The target is a YD repeat-containing protein from Pseudomonas.

Target sequence: MAALAQVCTEGGHYRWQTLGDKPRVVEHWTSDGEHYHFRYDLDSRTSWATDVLGRELEVRYNADHRVVASRDYGGERYAIELDEHGNMVGLTLPDGNRLQFKYDEFSRLLEETDPLGRKTTYEYHHLTTLVTQVSYPDGSTWRARYDDKGNLLAEFDALGQMTDT

Starting nanobody, numbered sequentially along the chain: QVQLVESGGGLVQAGGSLRLSCGASGTIAGFIFLGWYRQASGKQRELVASIISSGYTYYADSVKGRFTISRDNAKNTVYLQMNSLKPEDTAVYYCKALKPSSTLLFSYWGQGTQVTVSS

Structure prediction before any mutation:
Amino acid sequence: MAALAQVCTEGGHYRWQTLGDKPRVVEHWTSDGEHYHFRYDLDSRTSWATDVLGRELEVRYNADHRVVASRDYGGERYAIELDEHGNMVGLTLPDGNRLQFKYDEFSRLLEETDPLGRKTTYEYHHLTTLVTQVSYPDGSTWRARYDDKGNLLAEFDALGQMTDT
Amino acid sequence: QVQLVESGGGLVQAGGSLRLSCGASGTIAGFIFLGWYRQASGKQRELVASIISSGYTYYADSVKGRFTISRDNAKNTVYLQMNSLKPEDTAVYYCKALKPSSTLLFSYWGQGTQVTVSS
């Protein structure tokens, strides 16, 4: 399997390794500098993601190998709901409030729904994960433009004013 | 690698004000949650205020009406304006951000900034 060939500039890269009877992600990194290594304890249905600073996220799975909870390196716990494609469609925050999410066929975030049912939507540059527009519930937007290499050329606030690039 | 750095803490008299800043090394536009936590000596860390992508805010009852969270996406900074400070607000204050990937939820914590409110 060519584990590193499936991603765009912002979508990330994955490396798989067979652990037990299944391939499992052991490394993930993105062009914006996120880099994680994963380890697994199949008996306890627990895995860990560790970044380059040694900060560790703990993830719990159910019997069907779906993520159901996580604990960040500051000790805070989250309840997580995944769809059949492994996208996080629900998140319960520490205060008990719930966020909901929808994705396109490329697993890019299209829509967030807040605890009051208000929606924030996202648009992307072509087939990349570079966000070109965020539309907030009040009708305001944040927009960005990129060159062909994915470098940020400009961003615009809700008033259409260009900010630092 | 995304990093969060708090600033603006210090010693202040009761009734005074402070503004905490949390700067990010990358854009905060992709973060679904930005929040401020505090931990007083001998106590558990508690969520003080948060703001999510939609602008929805949360405030702990102990700070409601006195503290205001805001964000400036152009400066990649989250602010906590703390007014009418009380000795009970003395704590280390941490900022936190959540960034979803399609299959993972990444969280980032700052190192903290001390706020001390004298009587």

All structures and changes in binding described here were predicted, not measured.

## Candidate 1: S54L + S101H + T103M

In the binder's CDR2, S54 hydrogen-bonded to target D114 and lay against P137. In CDR3, S101 had no stable partner and T103 grazed target G86. Incorporating S54L + S101H + T103M was predicted to reduce affinity. The variant could not be placed reliably. Losing the serine's hydrogen bond was a plausible cause, though no swap was isolated.

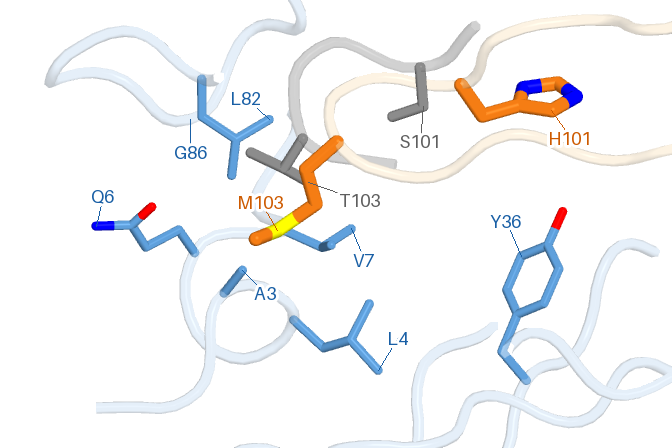
T103M and S101H near target Y36, L82 and G86, with old side chains gray, new ones orange and target residues blue. Only one of the repeated predictions is pictured each time, with dashes for its possible hydrogen bonds; the description keeps to bonds found in a majority of the models.

## Candidate 2: Y56P

The binder's Y56, in CDR2, rested on target D114, P115 and L116. Within the binder, the Y56P change decreased predicted affinity. No dependable pose emerged, perhaps because proline both removed the broad ring and constrained the backbone.

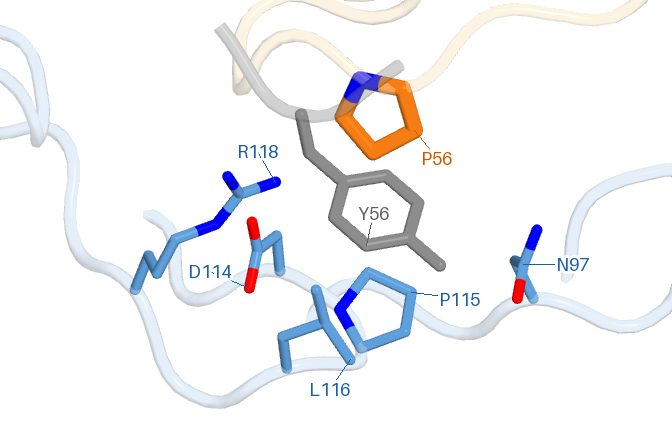
Y56P beside target D114, P115 and L116.

## Candidate 3: I52P + Y58W + L98V

In CDR2, I52 touched target D114 and Y58 touched D95, while L98 in CDR3 met target Y78. The model suggested that I52P + Y58W + L98V left affinity lower than before. The docking became uncertain, and a distorted backbone, a bulkier ring or a shortened side chain could each have contributed.

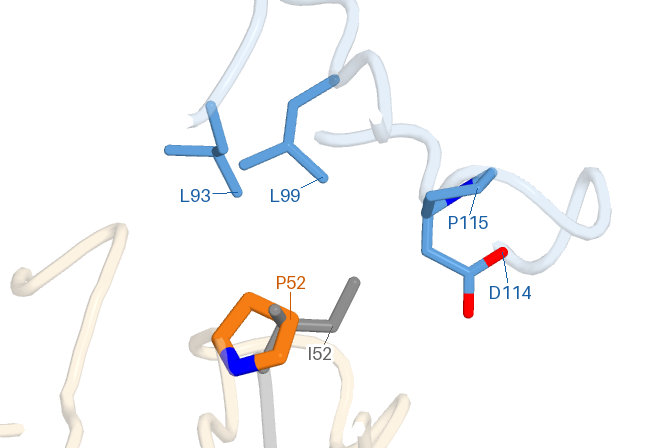
I52P near target L93, L99, D114 and P115.

## Candidate 4: Y56S

This swap put a small, polar residue in place of the tyrosine covering target D114, P115 and L116. One would expect the Y56S variant to bind more weakly than the running best. Its placement was unreliable. Since serine lacks proline's rigidity, the two results together suggested that side-chain coverage mattered here.

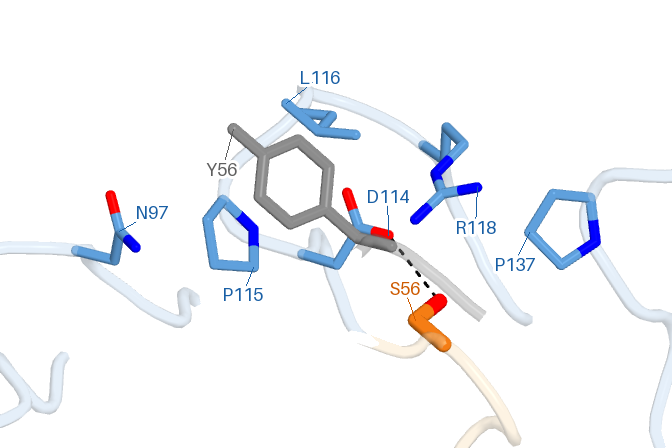
Y56S alongside target D114, P115 and L116.

## Candidate 5: G55F + L105F

G55 in CDR2 brushed target R118, and L105 in CDR3 sat against target Y78 and L91. The model said G55F + L105F weakened the interface. It found no convincing arrangement for the complex. Either new ring might have crowded its surroundings.

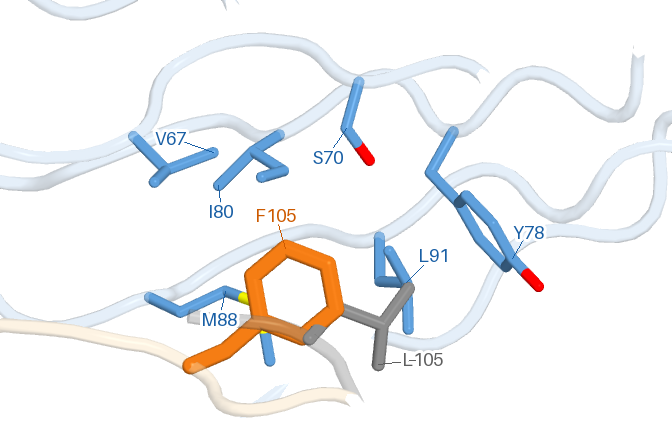
L105F among target Y78, I80, M88 and L91.

## Candidate 6: F33M + S54L

F33 in CDR1 leaned on target L93, and the binder's S54 supplied its hydrogen bond to target D114. For F33M + S54L against the running best, the predicted advantage went to the running best. As in the earlier candidate with S54L, the pose was uncertain. Leucine cannot hydrogen-bond to aspartate through its side chain, but F33M remained a suspect too.

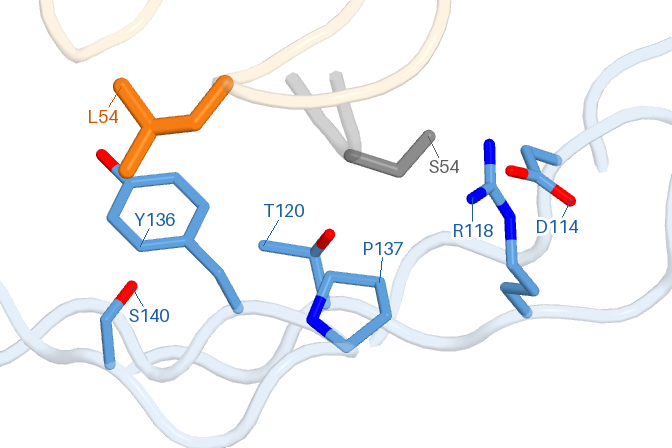
S54L near target D114, T120 and P137, with the variant laid onto the earlier design's pose.

## Candidate 7: F106V + Y108N

In CDR3, F106 contacted target Y36, and Y108 skimmed target E34, Y36, R55 and Y73. Incorporating F106V + Y108N was expected to reduce affinity. The binder had no well-defined position, possibly because shrinking both aromatics left too little surface against these target residues.

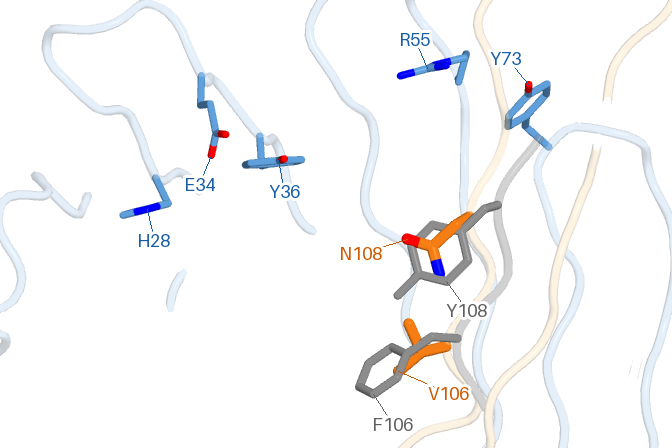
F106V and Y108N facing target E34, Y36, R55 and Y73.

## Candidate 8: S101G

The binder's S101 made no lasting contact with the target. The S101G change left predicted affinity about the same. Glycine found no partner either, so the serine side chain seemed dispensable. The starting design remained the running best.

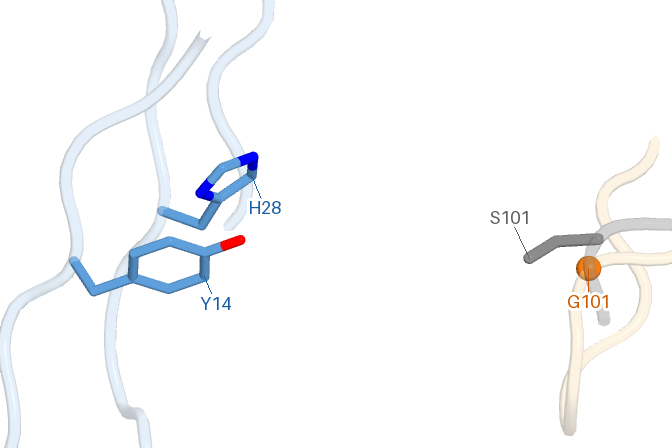
S101G near target Y14 and H28.

## Candidate 9: L105A

The binder's L105 lay against the strand residues Y78 and L91 of the target. The model suggested that L105A left affinity higher than before, and it became the running best.

Alanine only grazed target L57, M88 and L91. However, binder F106 gained contact with target L57, and binder Q1 hydrogen-bonded to the backbone of target G33. A smaller residue may have let CDR3 settle more comfortably, which would also fit the poorer showing of the candidate containing L105F.

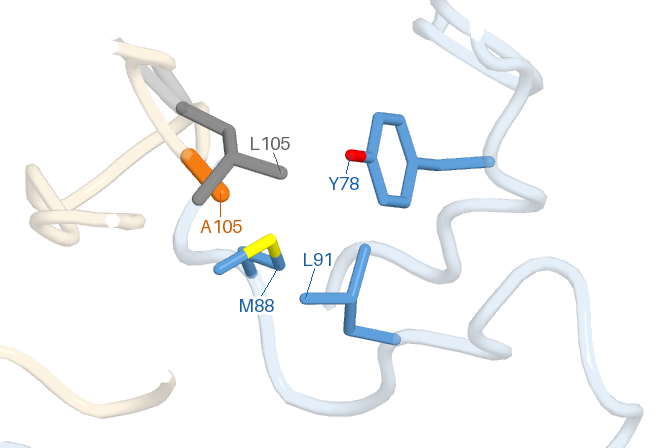
L105A beside target Y78, M88 and L91.

## Candidate 10: S101N + S107A

In the running best, CDR3's S101 lightly touched target M88 and Y103, while S107 hydrogen-bonded to target D72. One would expect the S101N + S107A variant to bind more tightly, and both swaps were carried forward.

N101 brushed target M88, and A107 stayed against D72 without the hydrogen bond. Binder K99 lost its salt bridge to target D32, and binder F106 and Y108 lost interactions with target Y36. These contacts did not explain the gain.

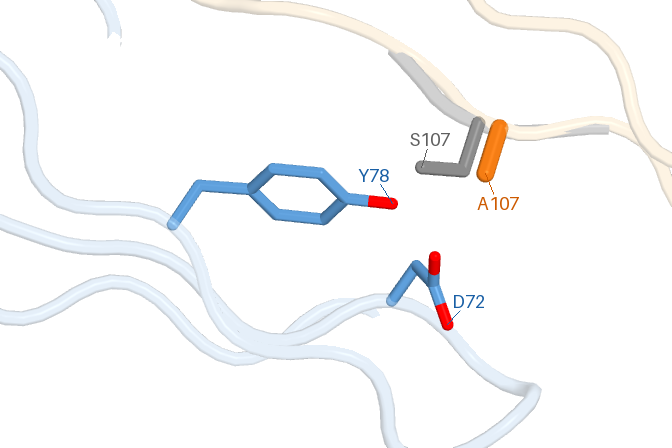
S107A next to target D72 and Y78.

## Candidate 11: I52L + S54T + Y56G

All these CDR2 positions touched target D114, with S54 also reaching P137 and Y56 covering P115 and L116. The model said I52L + S54T + Y56G greatly weakened the interface. No trustworthy pose remained. Stripping the side chain from position 56 fitted the Y56S result, although even the conservative swaps could have disturbed the fit around target D114.

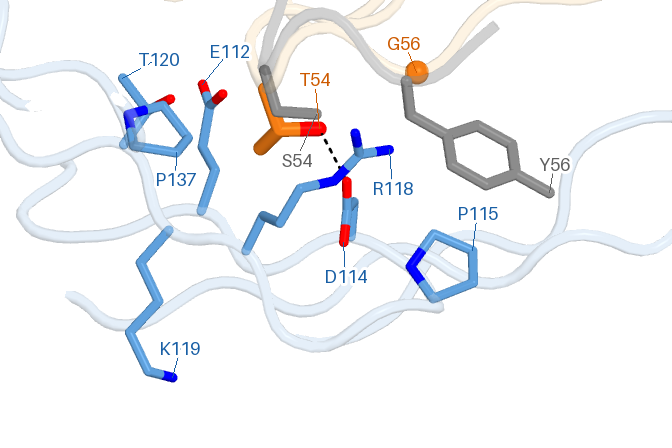
S54T and Y56G near target D114, P115 and P137.

## Candidate 12: Y56M + F106Y

Binder Y56 still covered target D114, P115 and L116, while F106 now met target V7 and L57. For Y56M + F106Y against the running best, predicted binding favored the running best.

M56 kept only target P115, and Y106 only V7. Binder A29 gained contact with target W142, but binder R45 and T103 lost hydrogen bonds to the target backbone at G74 and G86. Poorer packing at either swapped site could have been responsible.

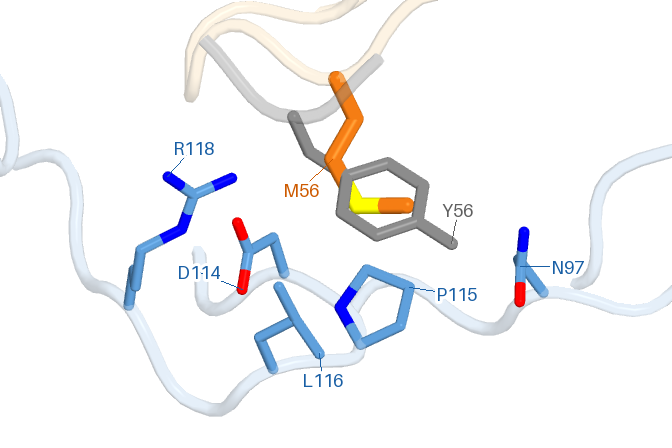
Y56M beside target D114, P115 and L116.

## Candidate 13: Y56L

Here leucine alone replaced the binder's tyrosine over target D114, P115 and L116. Incorporating Y56L was predicted to reduce affinity.

L56 retained only target P115. Binder A29 reached target W142, but framework residues R45 and W109 lost hydrogen bonds to target G74 and D72. Leucine apparently preserved the docking while covering less surface in this setting.

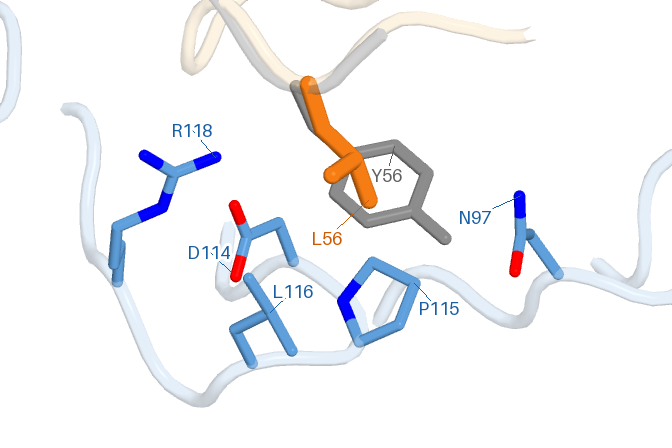
Y56L alongside target D114, P115 and L116.

## Candidate 14: P100L

P100 in CDR3 made only glancing contact with target M88. Within the binder, the P100L change did not appreciably alter predicted affinity, and it was not kept.

Leucine nestled against target M88 and F101, a natural hydrophobic match. Binder T103 reached target L82, and binder Q1 and V2 gained backbone hydrogen bonds to target G33 and E34. Binder W109 lost its packing against target D72, which may have offset these gains.

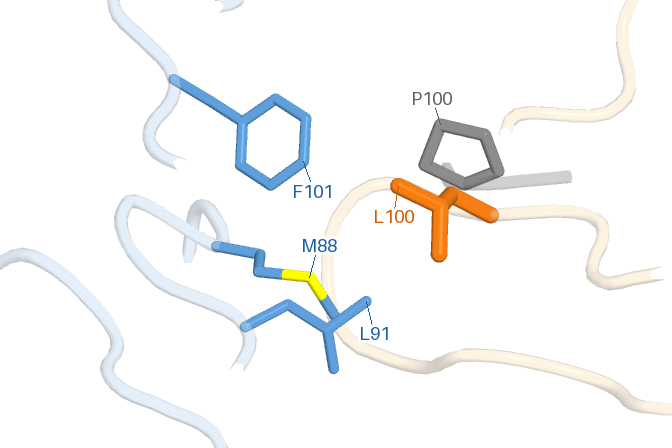
P100L near target M88, L91 and F101.

## Candidate 15: G55P

The binder's G55 sat at the fringe of target R118. The model suggested that G55P left affinity far lower than before. The complex could no longer be modelled with confidence. Given so little direct contact, CDR2 probably needed glycine's backbone freedom or small size, consistent with the candidate containing G55F.

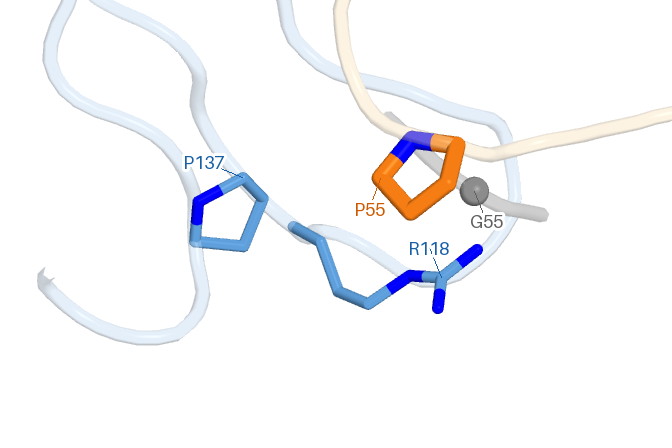
G55P near target R118 and P137.

## Candidate 16: G30T + Y56L + P100L

G30 in CDR1 had no steady partner, Y56 covered target D114, P115 and L116, and P100 grazed target M88. One would expect the G30T + Y56L + P100L variant to bind much more tightly, and it became the running best.

T30 met target V131, L56 held both P115 and L116, and L100 reached M88, F101 and L109. Binder T27 and A29 settled against target W142, and binder Q1 against L53. Broader nonpolar packing plausibly drove the gain. Separately, Y56L had lost ground and P100L had tied, pointing to G30T or to cooperation among the swaps, but G30T was never tried alone.

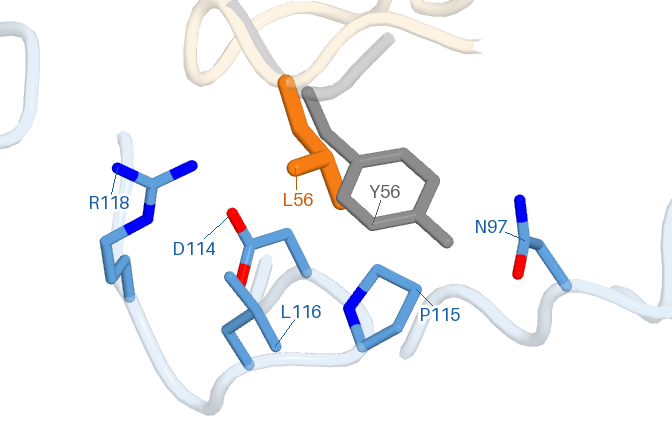
Y56L beside target D114, P115 and L116.

## Candidate 17: S53D + L56D + Y108M

Binder S53 hydrogen-bonded to target E112 and Y122 and touched T120, while L56 lay on target P115 and L116. Binder Y108 hydrogen-bonded to target E34 and Y36 and leaned on R55. The model said S53D + L56D + Y108M severely weakened the interface.

No reliable pose survived. The new aspartates were probably repelled by target E112 and D114, and methionine could not reproduce the tyrosine's hydrogen bonds.

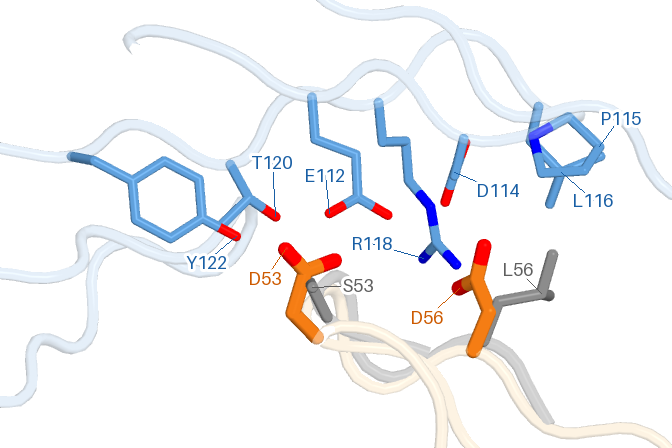
S53D and L56D near target E112, D114, P115 and Y122, with the variant laid onto the earlier design's pose.

## Candidate 18: Y58G + Y108V

Binder Y58 only brushed target D95, whereas Y108 engaged target E34, Y36 and R55. For Y58G + Y108V against the running best, the predicted advantage lay with the running best.

G58 had no stable contact and V108 merely grazed target Y73. Binder N76 gained a hydrogen bond to target E155, but binder K99 lost its salt bridge to target D32, which had re-formed in the running best. Losing Y108's interactions seemed the likelier cause, though it was not isolated.

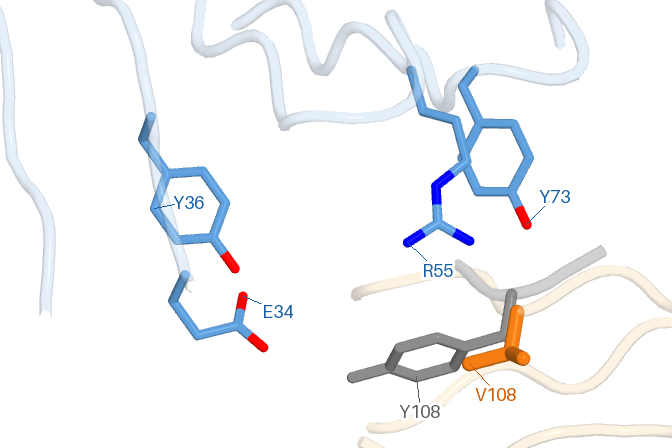
Y108V facing target E34, Y36, R55 and Y73.

## What the target wants

The best design overall was candidate 16, carrying G30T + Y56L + P100L + S101N + L105A + S107A. It had a confidently modelled interface and was predicted to bind far better than the start.

Final sequence: QVQLVESGGGLVQAGGSLRLSCGASGTIATFIFLGWYRQASGKQRELVASIISSGLTYYADSVKGRFTISRDNAKNTVYLQMNSLKPEDTAVYYCKALKLNSTLAFAYWGQGTQVTVSS

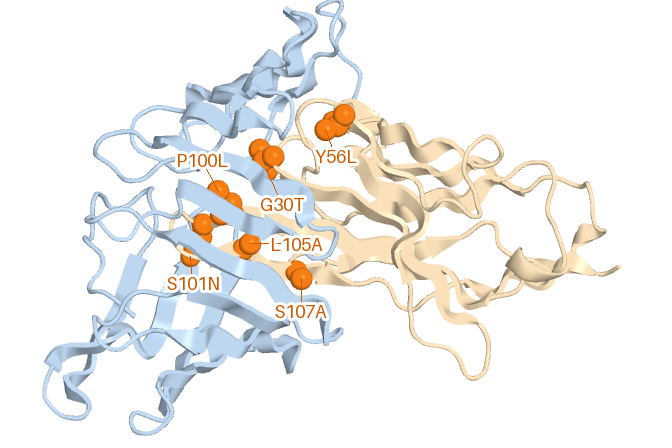
The final complex, with the target pale blue, the binder pale orange and side chains that differ from the start as orange spheres.

The predictions favored a binder that paired nonpolar packing with partners for the target's acidic residues. In CDR1, that meant I32 and F33 on the target's L99, F101 and L93, with T30 on V131. In CDR2, it meant small hydrogen-bond donors at 53 and 54 for target E112 and D114, glycine at 55, and a sizeable hydrophobic side chain over target P115 and L116. Tyrosine served at 56, and leucine was favored only alongside G30T + P100L.

In CDR3, the favored design had leucines at 98, 100 and 104 against hydrophobic target surfaces, aromatics at 106 and 108 near target Y36, and alanines at 105 and 107. Binder K96 and K99 supplied positive charge for target D72, E76 and D32, supported by framework Y37 and W109 at E76 and D72, although none of these binder residues was varied.

The predictions argued against proline in CDR2 and tiny residues at 56. Less directly, since these swaps came in combination, they disfavored acidic side chains facing target E112 and D114, leucine at 54, added bulk at 105 and giving up the tyrosine at 108.